Designing a minibinder for an Acetobacter phosphatase-like domain

An isoleucine on a strand, next to a helix lined with acidic side chains, marks the middle of this binding site. The target is the beta-lactamase hydrolase-like protein phosphatase-like domain-containing protein from Acetobacter, and the binder is a helical design of 67 residues. All structures and binding outcomes here are computed predictions, and none has been measured.

Target sequence: MKYQAIAPDFAVSAQITANDIPAIKDAGFKTIICNRPDGEEAGQPTAESIGAAAREAGLTFIAIPVASGAAPSSDVKIETQEVLNTLPGPYFAYCRSGNRSAQAWALATQG

Starting binder: SEEKLEDFLVRFVIRGLKREGKDPDDPNFDKYVAKKNKKEKEYLGIPLKISEEKLFKLAYKTFDEIR

Predicted structure:
């Protein structure tokens, strides 16, 4: 499974499936962030289904949807900051390609 | 801390309800808050127990803050 570390404790990835969860756990990640809204494409796994697999593996899972084609909102900034301040890292964030997840991280960490 | 996690959970719940178009003027708002809090607490695996009284106080305050 592929991901790109964009900071020591934060990685981004394209869409994952529930079958990727063991590898994400084995890589040492503690929290998965889903930045992809449900229903963007046919056959897209729901955040709920991936979240169930993550919890079963002992990982924390949270959805912070970022709509395609727009910059992440101030709500996304605040929610991402709250995750980084409250939930355990390292963090694994995904959307369709990883780009929106990287944008959300950059916005939350601009300082 | 447990208090920080409680605050996080409530803020996350309320932002989610706001995104769904739910609002304190809805007569069912307390029901939406309680249901979503239970679901999100289970999904996040947070072992904290917050009283309903504290939950609703924080929820209304939080909604006013993020309006």
């Amino acid at each position: 499974m592929k991901y790109q570390a964009i900071a020591p404790d934060f990685a981004v990835s394209a869409q994952i499936t529930a079958n990727d969860i063991p590898a994400i756990k084995d890589a040492g990640f503690k929290t998965i962030i889903c930045n992809r809204p449900d229903g963007e494409e046919a056959g897209q796994p729901t955040a709920e289904s991936i979240g169930a697999a993550a919890r079963e593996a002992g990982l924390t899972f949270i959805a912070i949807p970022v709509a395609s084609g727009a910059a992440p909102s101030s709500d996304v900034k605040i929610e991402t900051q709250e995750v980084l301040n409250t939930l355990p890292g390292p963090y694994f964030a995904y959307c369709r390609s990883g780009n929106r997840s990287a944008q959300a991280w950059a916005l939350a960490t601009q300082g | 801390s447990e208090e920080k996690l409680e605050d996080f959970l409530v803020r996350f719940v309320i932002r989610g309800l706001k995104r769904e178009g739910k609002d304190p003027d809805d007569p069912n708002f307390d029901k939406y808050v309680a249901k979503k809090n239970k679901k999100e607490k289970e999904y996040l695996g947070i072992p904290l127990k917050i009283s309903e009284e504290k939950l609703f106080k924080l929820a209304y305050k939080t909604f006013d803050e993020i309006r």

Each step changes the running best, which at first is the starting binder.

Step 1. Problem: In the binder's first helix, Lys4 hydrogen-bonds to the backbone of target Asn85, and Phe12 rests on the target's central isoleucine, Ile62. What does K4T+F12I do? Solution: The variant is less likely to bind, by the model, and cannot be placed reliably on the target. Shorter side chains may fail to reach their partners, though either change could be responsible.

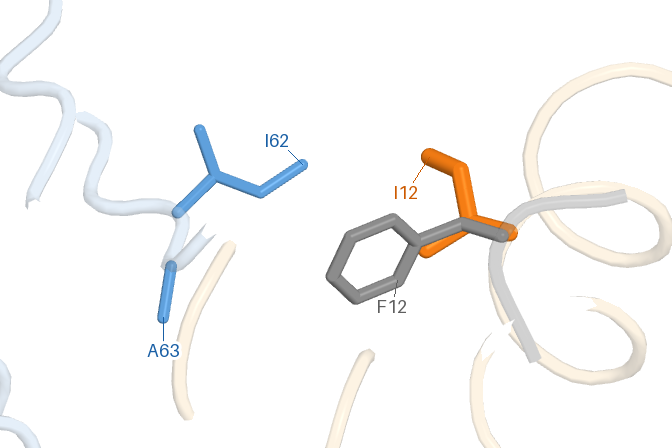
F12I near target Ile62 and Ala63, with the old side chain gray, the new one orange and target residues blue. Here and below, any dashes link polar atoms that lie close in one sampled model; a bond that most other predictions lack is treated as absent in the text.

Step 2. Problem: Binder Lys4 and Phe12 meet target Asn85 and Ile62, while Leu44 in the binder's second helix grazes target Thr60, Phe61 and Leu87. How does K4H+F12V+L44G fare? Solution: By the model, binding is less likely, so the starting binder stays. The variant's position is uncertain. Valine and glycine both remove nonpolar surface, and glycine may also loosen the helix.

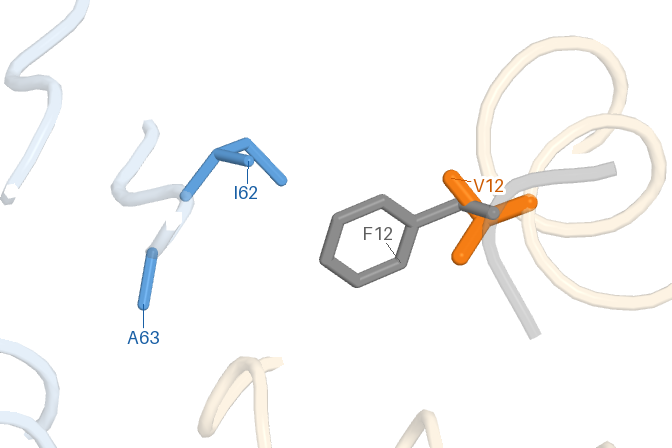
F12V beside target Ile62 and Ala63.

Step 3. Problem: In the binder's second helix, Glu42 brushes target Arg55 and Tyr43 lies against it. Glu52, in the third helix, has no lasting contact. What follows from E42Y+Y43M+E52K? Solution: This design is more likely to bind, by the model, and becomes the running best. Tyr42 lies against Arg55 and hydrogen-bonds to it through both backbone and side chain, while Met43 reaches target Ala47, Glu48 and Phe61. The wider footprint probably helps, although no single change can be credited.

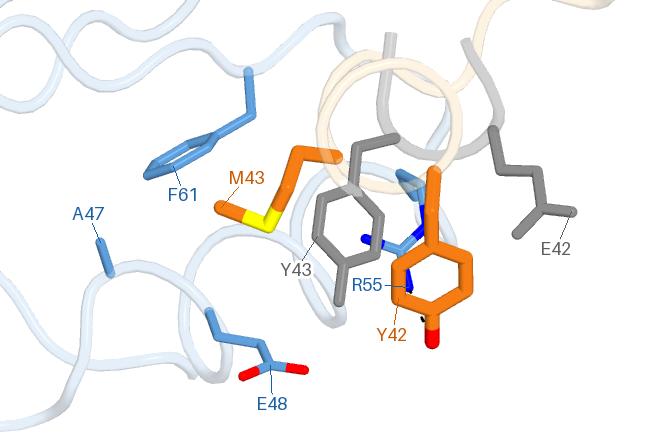
Y43M and E42Y among target Ala47, Glu48, Arg55 and Phe61.

Step 4. Problem: Arg15, in the binder's first helix, forms a salt bridge with target Asp75 and leans on target Ile78 and Glu79. What is the effect of R15M? Solution: The model makes binding far less likely and finds no dependable placement. Methionine is long but lacks the charged guanidinium group, which presumably suits this acidic patch.

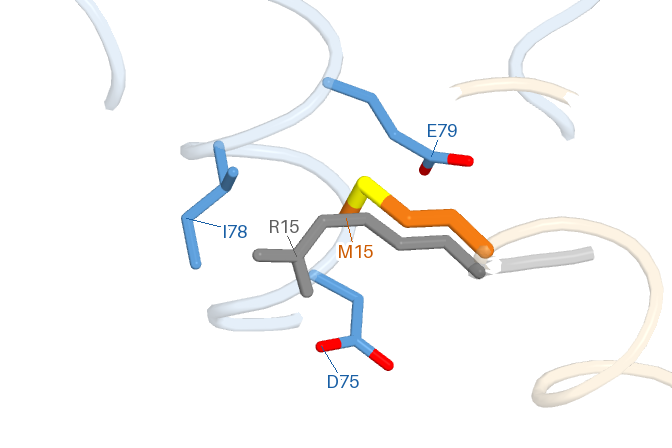
R15M facing target Asp75, Ile78 and Glu79.

Step 5. Problem: Ile46, in a binder loop, only skims target Thr60 and Leu87. Does I46L matter? Solution: It makes the design more likely to bind, by the model, and is carried forward. Leu46 has no persistent target contact, but binder Arg11 now packs against its salt-bridge partner, target Glu82. The benefit may be indirect, perhaps through the shape of the loop.

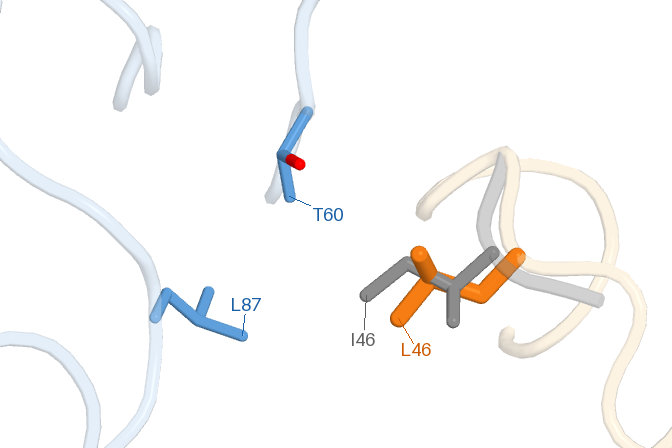
I46L near target Thr60 and Leu87.

Step 6. Problem: Binder Lys4 now meets target Asn85 and Thr86, Phe12 covers target Ile62, Ile64 and Glu79, and Arg19 forms salt bridges with target Asp75 and Glu79. What comes of K4L+F12Y+R19H along this first helix? Solution: The result is far less likely to bind, by the model, with no clear docking position. Lost positive charge could be the cause, as could a hydroxyl pushed against nonpolar side chains.

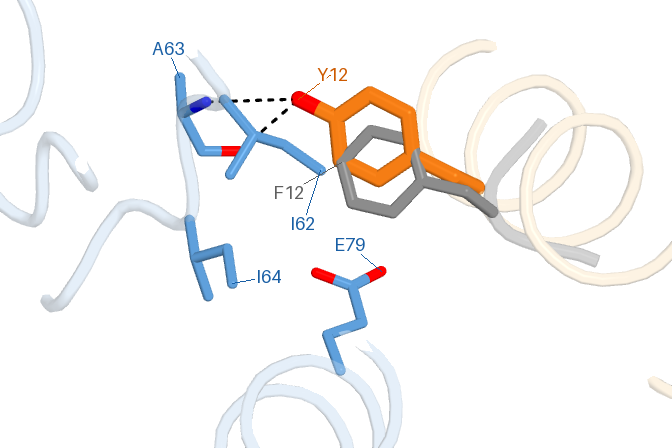
F12Y with target Ile62, Ala63, Ile64 and Glu79.

Step 7. Problem: Gly45, in the loop after the binder's second helix, makes glancing contact with target Arg55. What happens with G45Y? Solution: Binding becomes far less likely, by the model, and no trustworthy complex emerges. The turn may need backbone angles that favor glycine, or it may lack room for a ring.

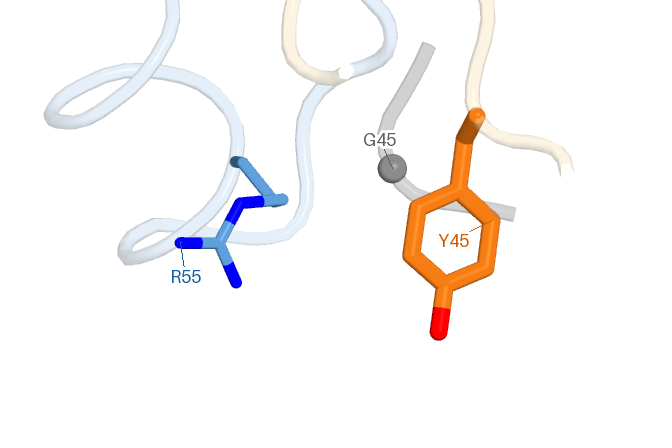
G45Y beside target Arg55, overlaid on the earlier design's pose.

Step 8. Problem: Binder Met43 sits against target Glu48 and Phe61, and Leu44 against target Ile62 and Leu87. How does M43Y+L44I compare? Solution: By the model, it is far less likely to bind than the running best, and its placement is unresolved. A rigid tyrosine may fit poorly where flexible methionine lay, especially beside Tyr42, but this step cannot separate the changes.

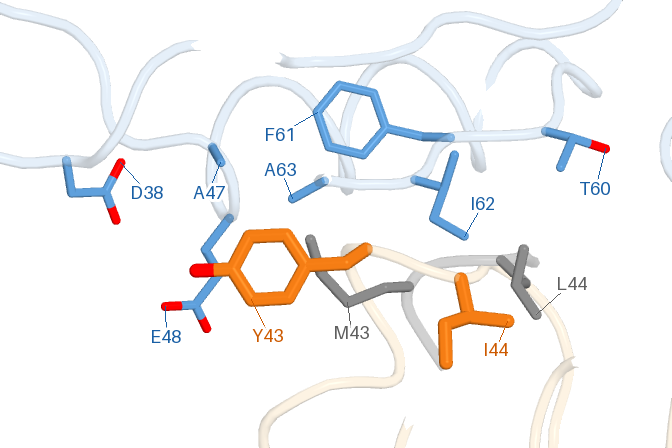
M43Y and L44I with target residues including Ala47, Glu48, Phe61 and Ile62.

Step 9. Problem: Binder Pro24 lies in a loop, Phe63 in the third helix and Arg67 at the chain's end, none in steady touch with the target. What does P24K+F63Y+R67Q bring? Solution: The design is more likely to bind, by the model, and all three changes are kept. The new residues also make no lasting contacts. Elsewhere, binder Met43 regains target Ala47 and Leu44 forms a backbone-to-backbone hydrogen bond with target Phe61, while Arg15 loses its salt bridge to target Asp75. The binder may sit a little differently, though the contacts do not show why.

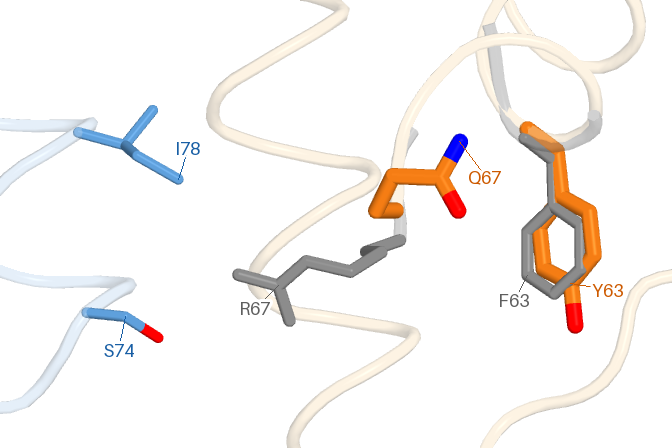
R67Q and F63Y with target Ser74 and Ile78.

Step 10. Problem: Binder Arg15 lies along target Asp75, Ile78 and Glu79. Leu44, besides its backbone bond, touches target Thr60, Ile62 and Leu87. Where does R15D+L44F lead? Solution: It leads to a design far less likely to bind, by the model, with no settled position. Aspartate is probably repelled by the acidic patch, and phenylalanine may crowd the target strand.

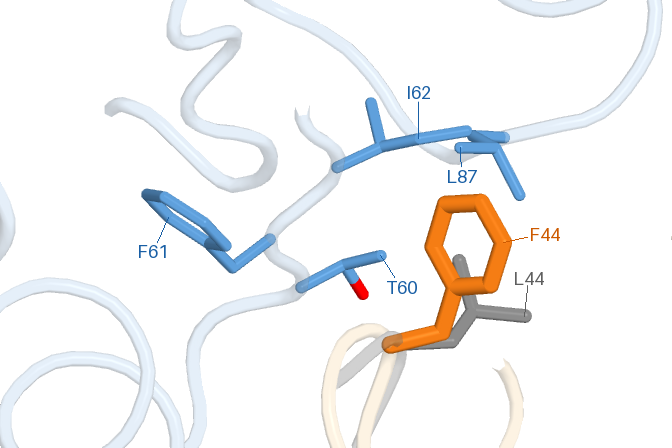
L44F overlaid on the earlier pose, near target Thr60, Phe61, Ile62 and Leu87.

Step 11. Problem: Binder Arg19 pairs with the charges of target Asp75 and Glu79, while Leu46 lightly brushes target Thr60 and Leu87. What about R19N+L46M? Solution: The model finds this variant far less likely to bind and cannot dock it convincingly. Short, neutral asparagine cannot make those salt bridges, which is a plausible cause, though the loop change may contribute.

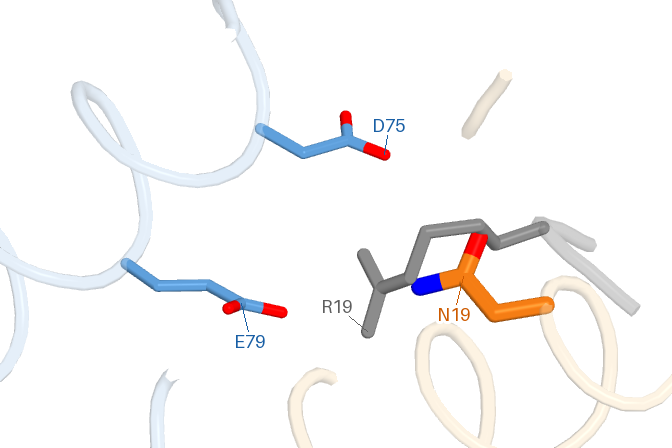
R19N opposite target Asp75 and Glu79.

Step 12. Problem: In the binder's second helix, Ala34 has no regular target partner, Tyr42 holds target Arg55, and Leu44 lies along the target strand. How does A34V+Y42F+L44I turn out? Solution: Binding is far less likely, by the model, and no reliable contacts can be read. Phenylalanine lacks tyrosine's hydrogen-bonding hydroxyl, while valine and isoleucine branch close to the backbone, which can strain a helix. Any of these might matter.

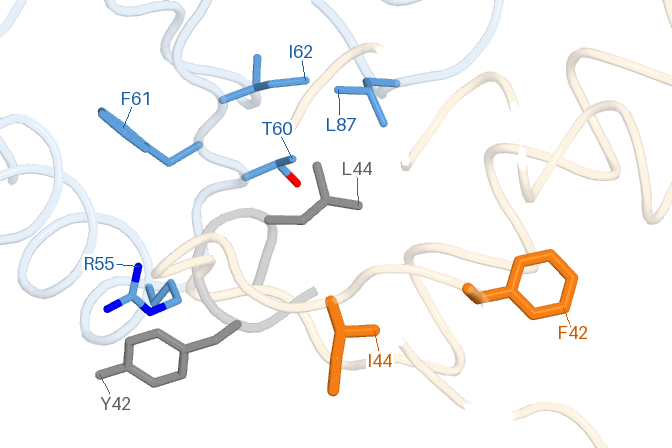
L44I and Y42F overlaid on the earlier pose, with target Arg55, Thr60, Phe61, Ile62 and Leu87.

Step 13. Problem: Binder Tyr42 and Leu44 still engage target Arg55 and the strand, and Ala59 in the third helix has no stable target contact. What does Y42E+L44I+A59G do? Solution: The variant is less likely to bind, by the model. Glu42 and Ile44 keep only their backbone hydrogen bonds, to target Arg55 and Phe61 respectively, and Met43 leaves target Ala47. Reduced side-chain packing may explain the drop, along with glycine's tendency to destabilize helices.

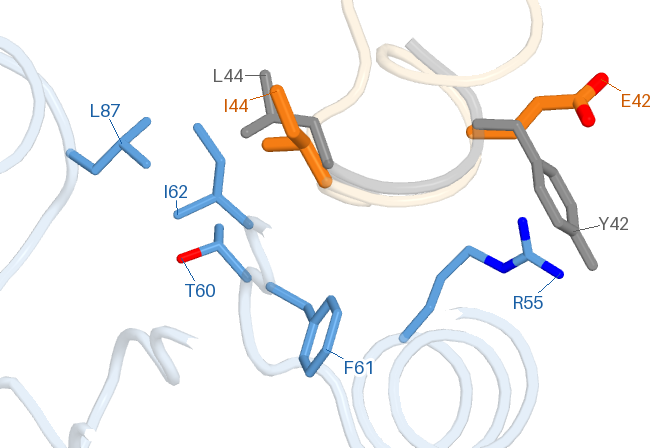
L44I and Y42E near target Arg55, Thr60, Phe61, Ile62 and Leu87.

Step 14. Problem: Binder Arg15 lines the acidic patch, Leu44 rests on the target strand, and Leu46 grazes target Thr60 and Leu87. What results from R15K+L44Y+L46I? Solution: By the model, the design is far less likely to bind, and its orientation is uncertain. Lysine keeps the charge but not arginine's shape, tyrosine adds bulk, and L46I undoes step 5, so the cause may be shared.

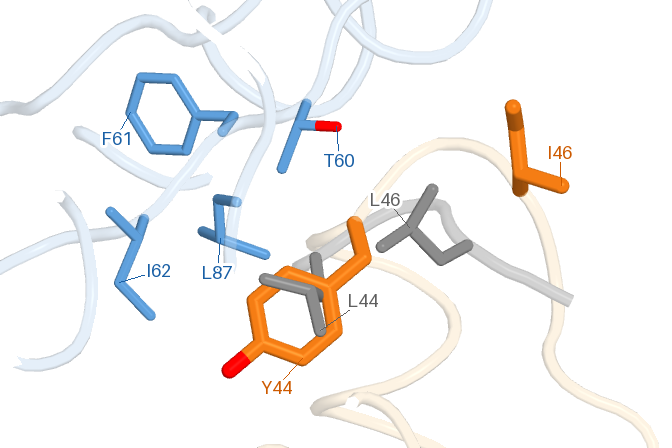
L44Y and L46I beside target Thr60, Phe61, Ile62 and Leu87.

Step 15. Problem: Binder Leu44 touches target Thr60, Ile62 and Leu87 and bonds to the backbone of target Phe61. Leu48, in the following binder loop, has no consistent contact. How does L44I+L48I fare? Solution: It is about as likely to bind as the running best, by the model, and is not kept. Ile44 retains the backbone bond and Ile62, while binder Phe12 loses target Ile64 and Met43 loses target Ala47. Isoleucine seems tolerable here, which points toward the accompanying changes in steps 8, 12 and 13.

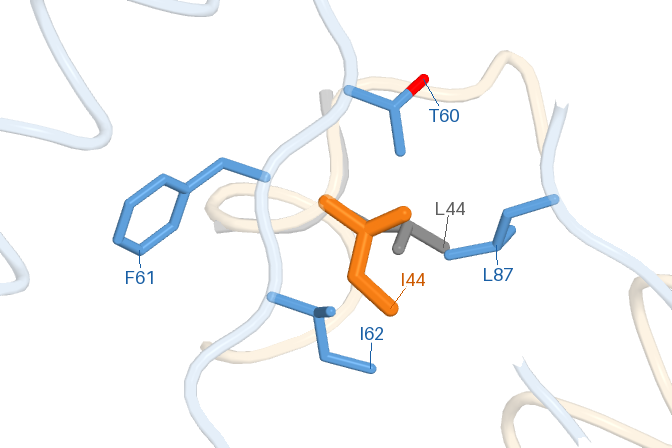
L44I against target Thr60, Phe61, Ile62 and Leu87.

Step 16. Problem: Phe8, in the binder's first helix, nestles among target Ile62, Glu82, Val83, Thr86 and Leu87. Binder Arg19 bridges to the acidic patch, and Leu44 meets the strand. What is the effect of F8A+R19K+L44F? Solution: The model judges binding far less likely and gives no credible arrangement. Removing the Phe8 ring probably empties a largely nonpolar pocket, although the other changes could also hurt.

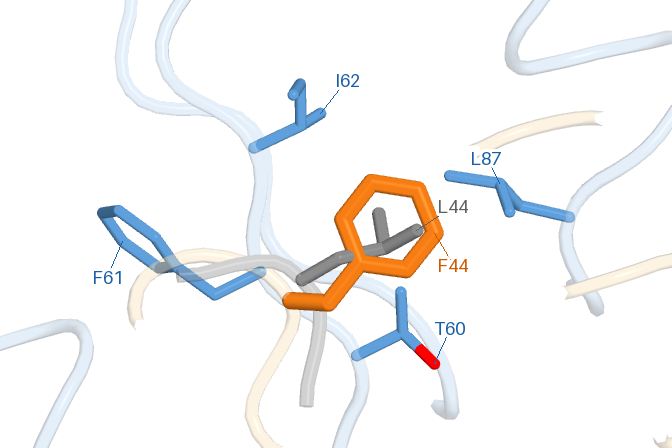
L44F with target Thr60, Phe61, Ile62 and Leu87.

Step 17. Problem: Binder Ala34 has no sustained contact with the target. What does A34V do alone? Solution: It leaves the design far less likely to bind, by the model, with no secure placement. Target contacts do not explain this, but valine may disturb the binder's own fold. This change could by itself account for step 12.

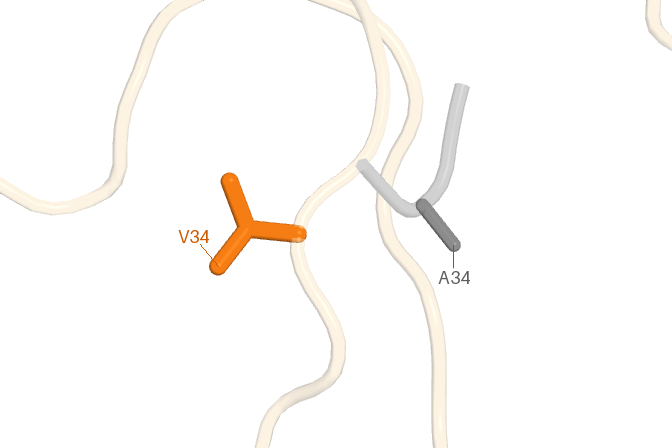
A34V overlaid on the earlier pose, with no target residue close enough to draw.

Step 18. Problem: In the binder's second helix, Asn37 has no lasting target partner, and Leu44 lies against the target strand and target Leu87. What follows from N37A+L44I? Solution: The design is more likely to bind, by the model, and becomes the running best. Ala37 forms no steady contact, and Ile44 keeps target Ile62 and the backbone bond to target Phe61. Binder Arg15 gains a salt bridge with target Glu82, while Phe12 and Met43 lose target Ile64 and Ala47. Comparison with step 15 suggests that alanine helps, perhaps by steadying the helix, but neither change is tested alone.

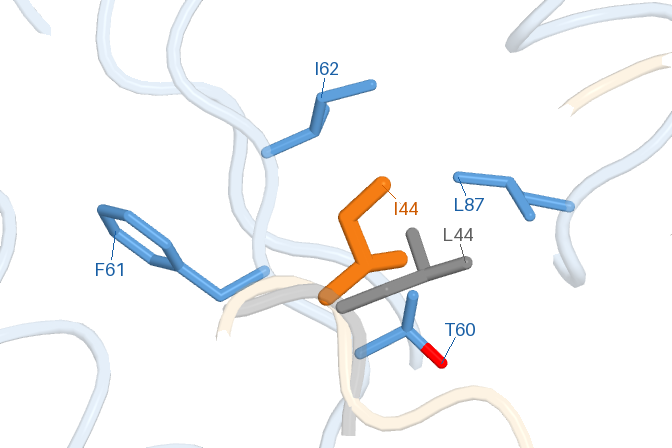
L44I near target Thr60, Phe61, Ile62 and Leu87.

The overall best is the design from step 18, which carries P24K+N37A+E42Y+Y43M+L44I+I46L+E52K+F63Y+R67Q. By the model, it is far more likely to bind than the starting binder.

Final binder: SEEKLEDFLVRFVIRGLKREGKDKDDPNFDKYVAKKAKKEKYMIGLPLKISKEKLFKLAYKTYDEIQ

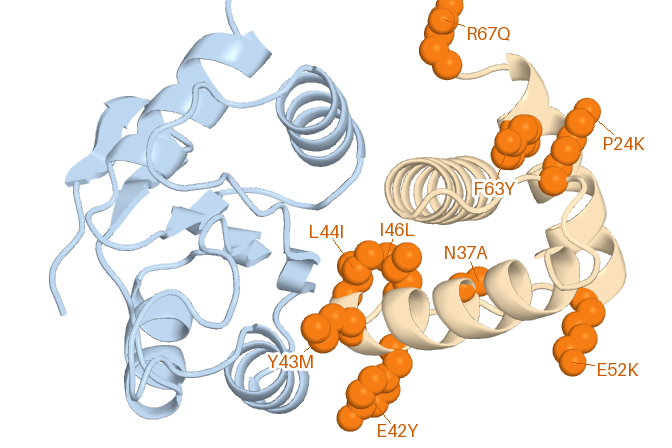
The whole final complex, with the target pale blue, the binder pale orange and side chains that differ from the start as orange spheres.

The predictions favor a binder that covers target Ile62 with nonpolar side chains and meets the neighboring acidic helix with positive charge. On the binder's first helix, Phe8 and Phe12 supply the rings, and Lys4 reaches the backbone of target Asn85. Binder Arg11, Arg15 and Arg19 form salt bridges across target Asp75, Glu79 and Glu82. On the second helix, the favored set is Tyr42 against target Arg55, flexible Met43 against target Glu48, and leucine or isoleucine at position 44, its backbone bonded to target Phe61.

Away from the main contacts, the predictions favor Ala34, Gly45 and Leu46 in the binder. The clearest changes to avoid, each tested alone, are R15M, G45Y and A34V. Combined changes also argue, less firmly, against shrinking Phe8 or Phe12, replacing Arg19, or putting an aromatic ring at position 44.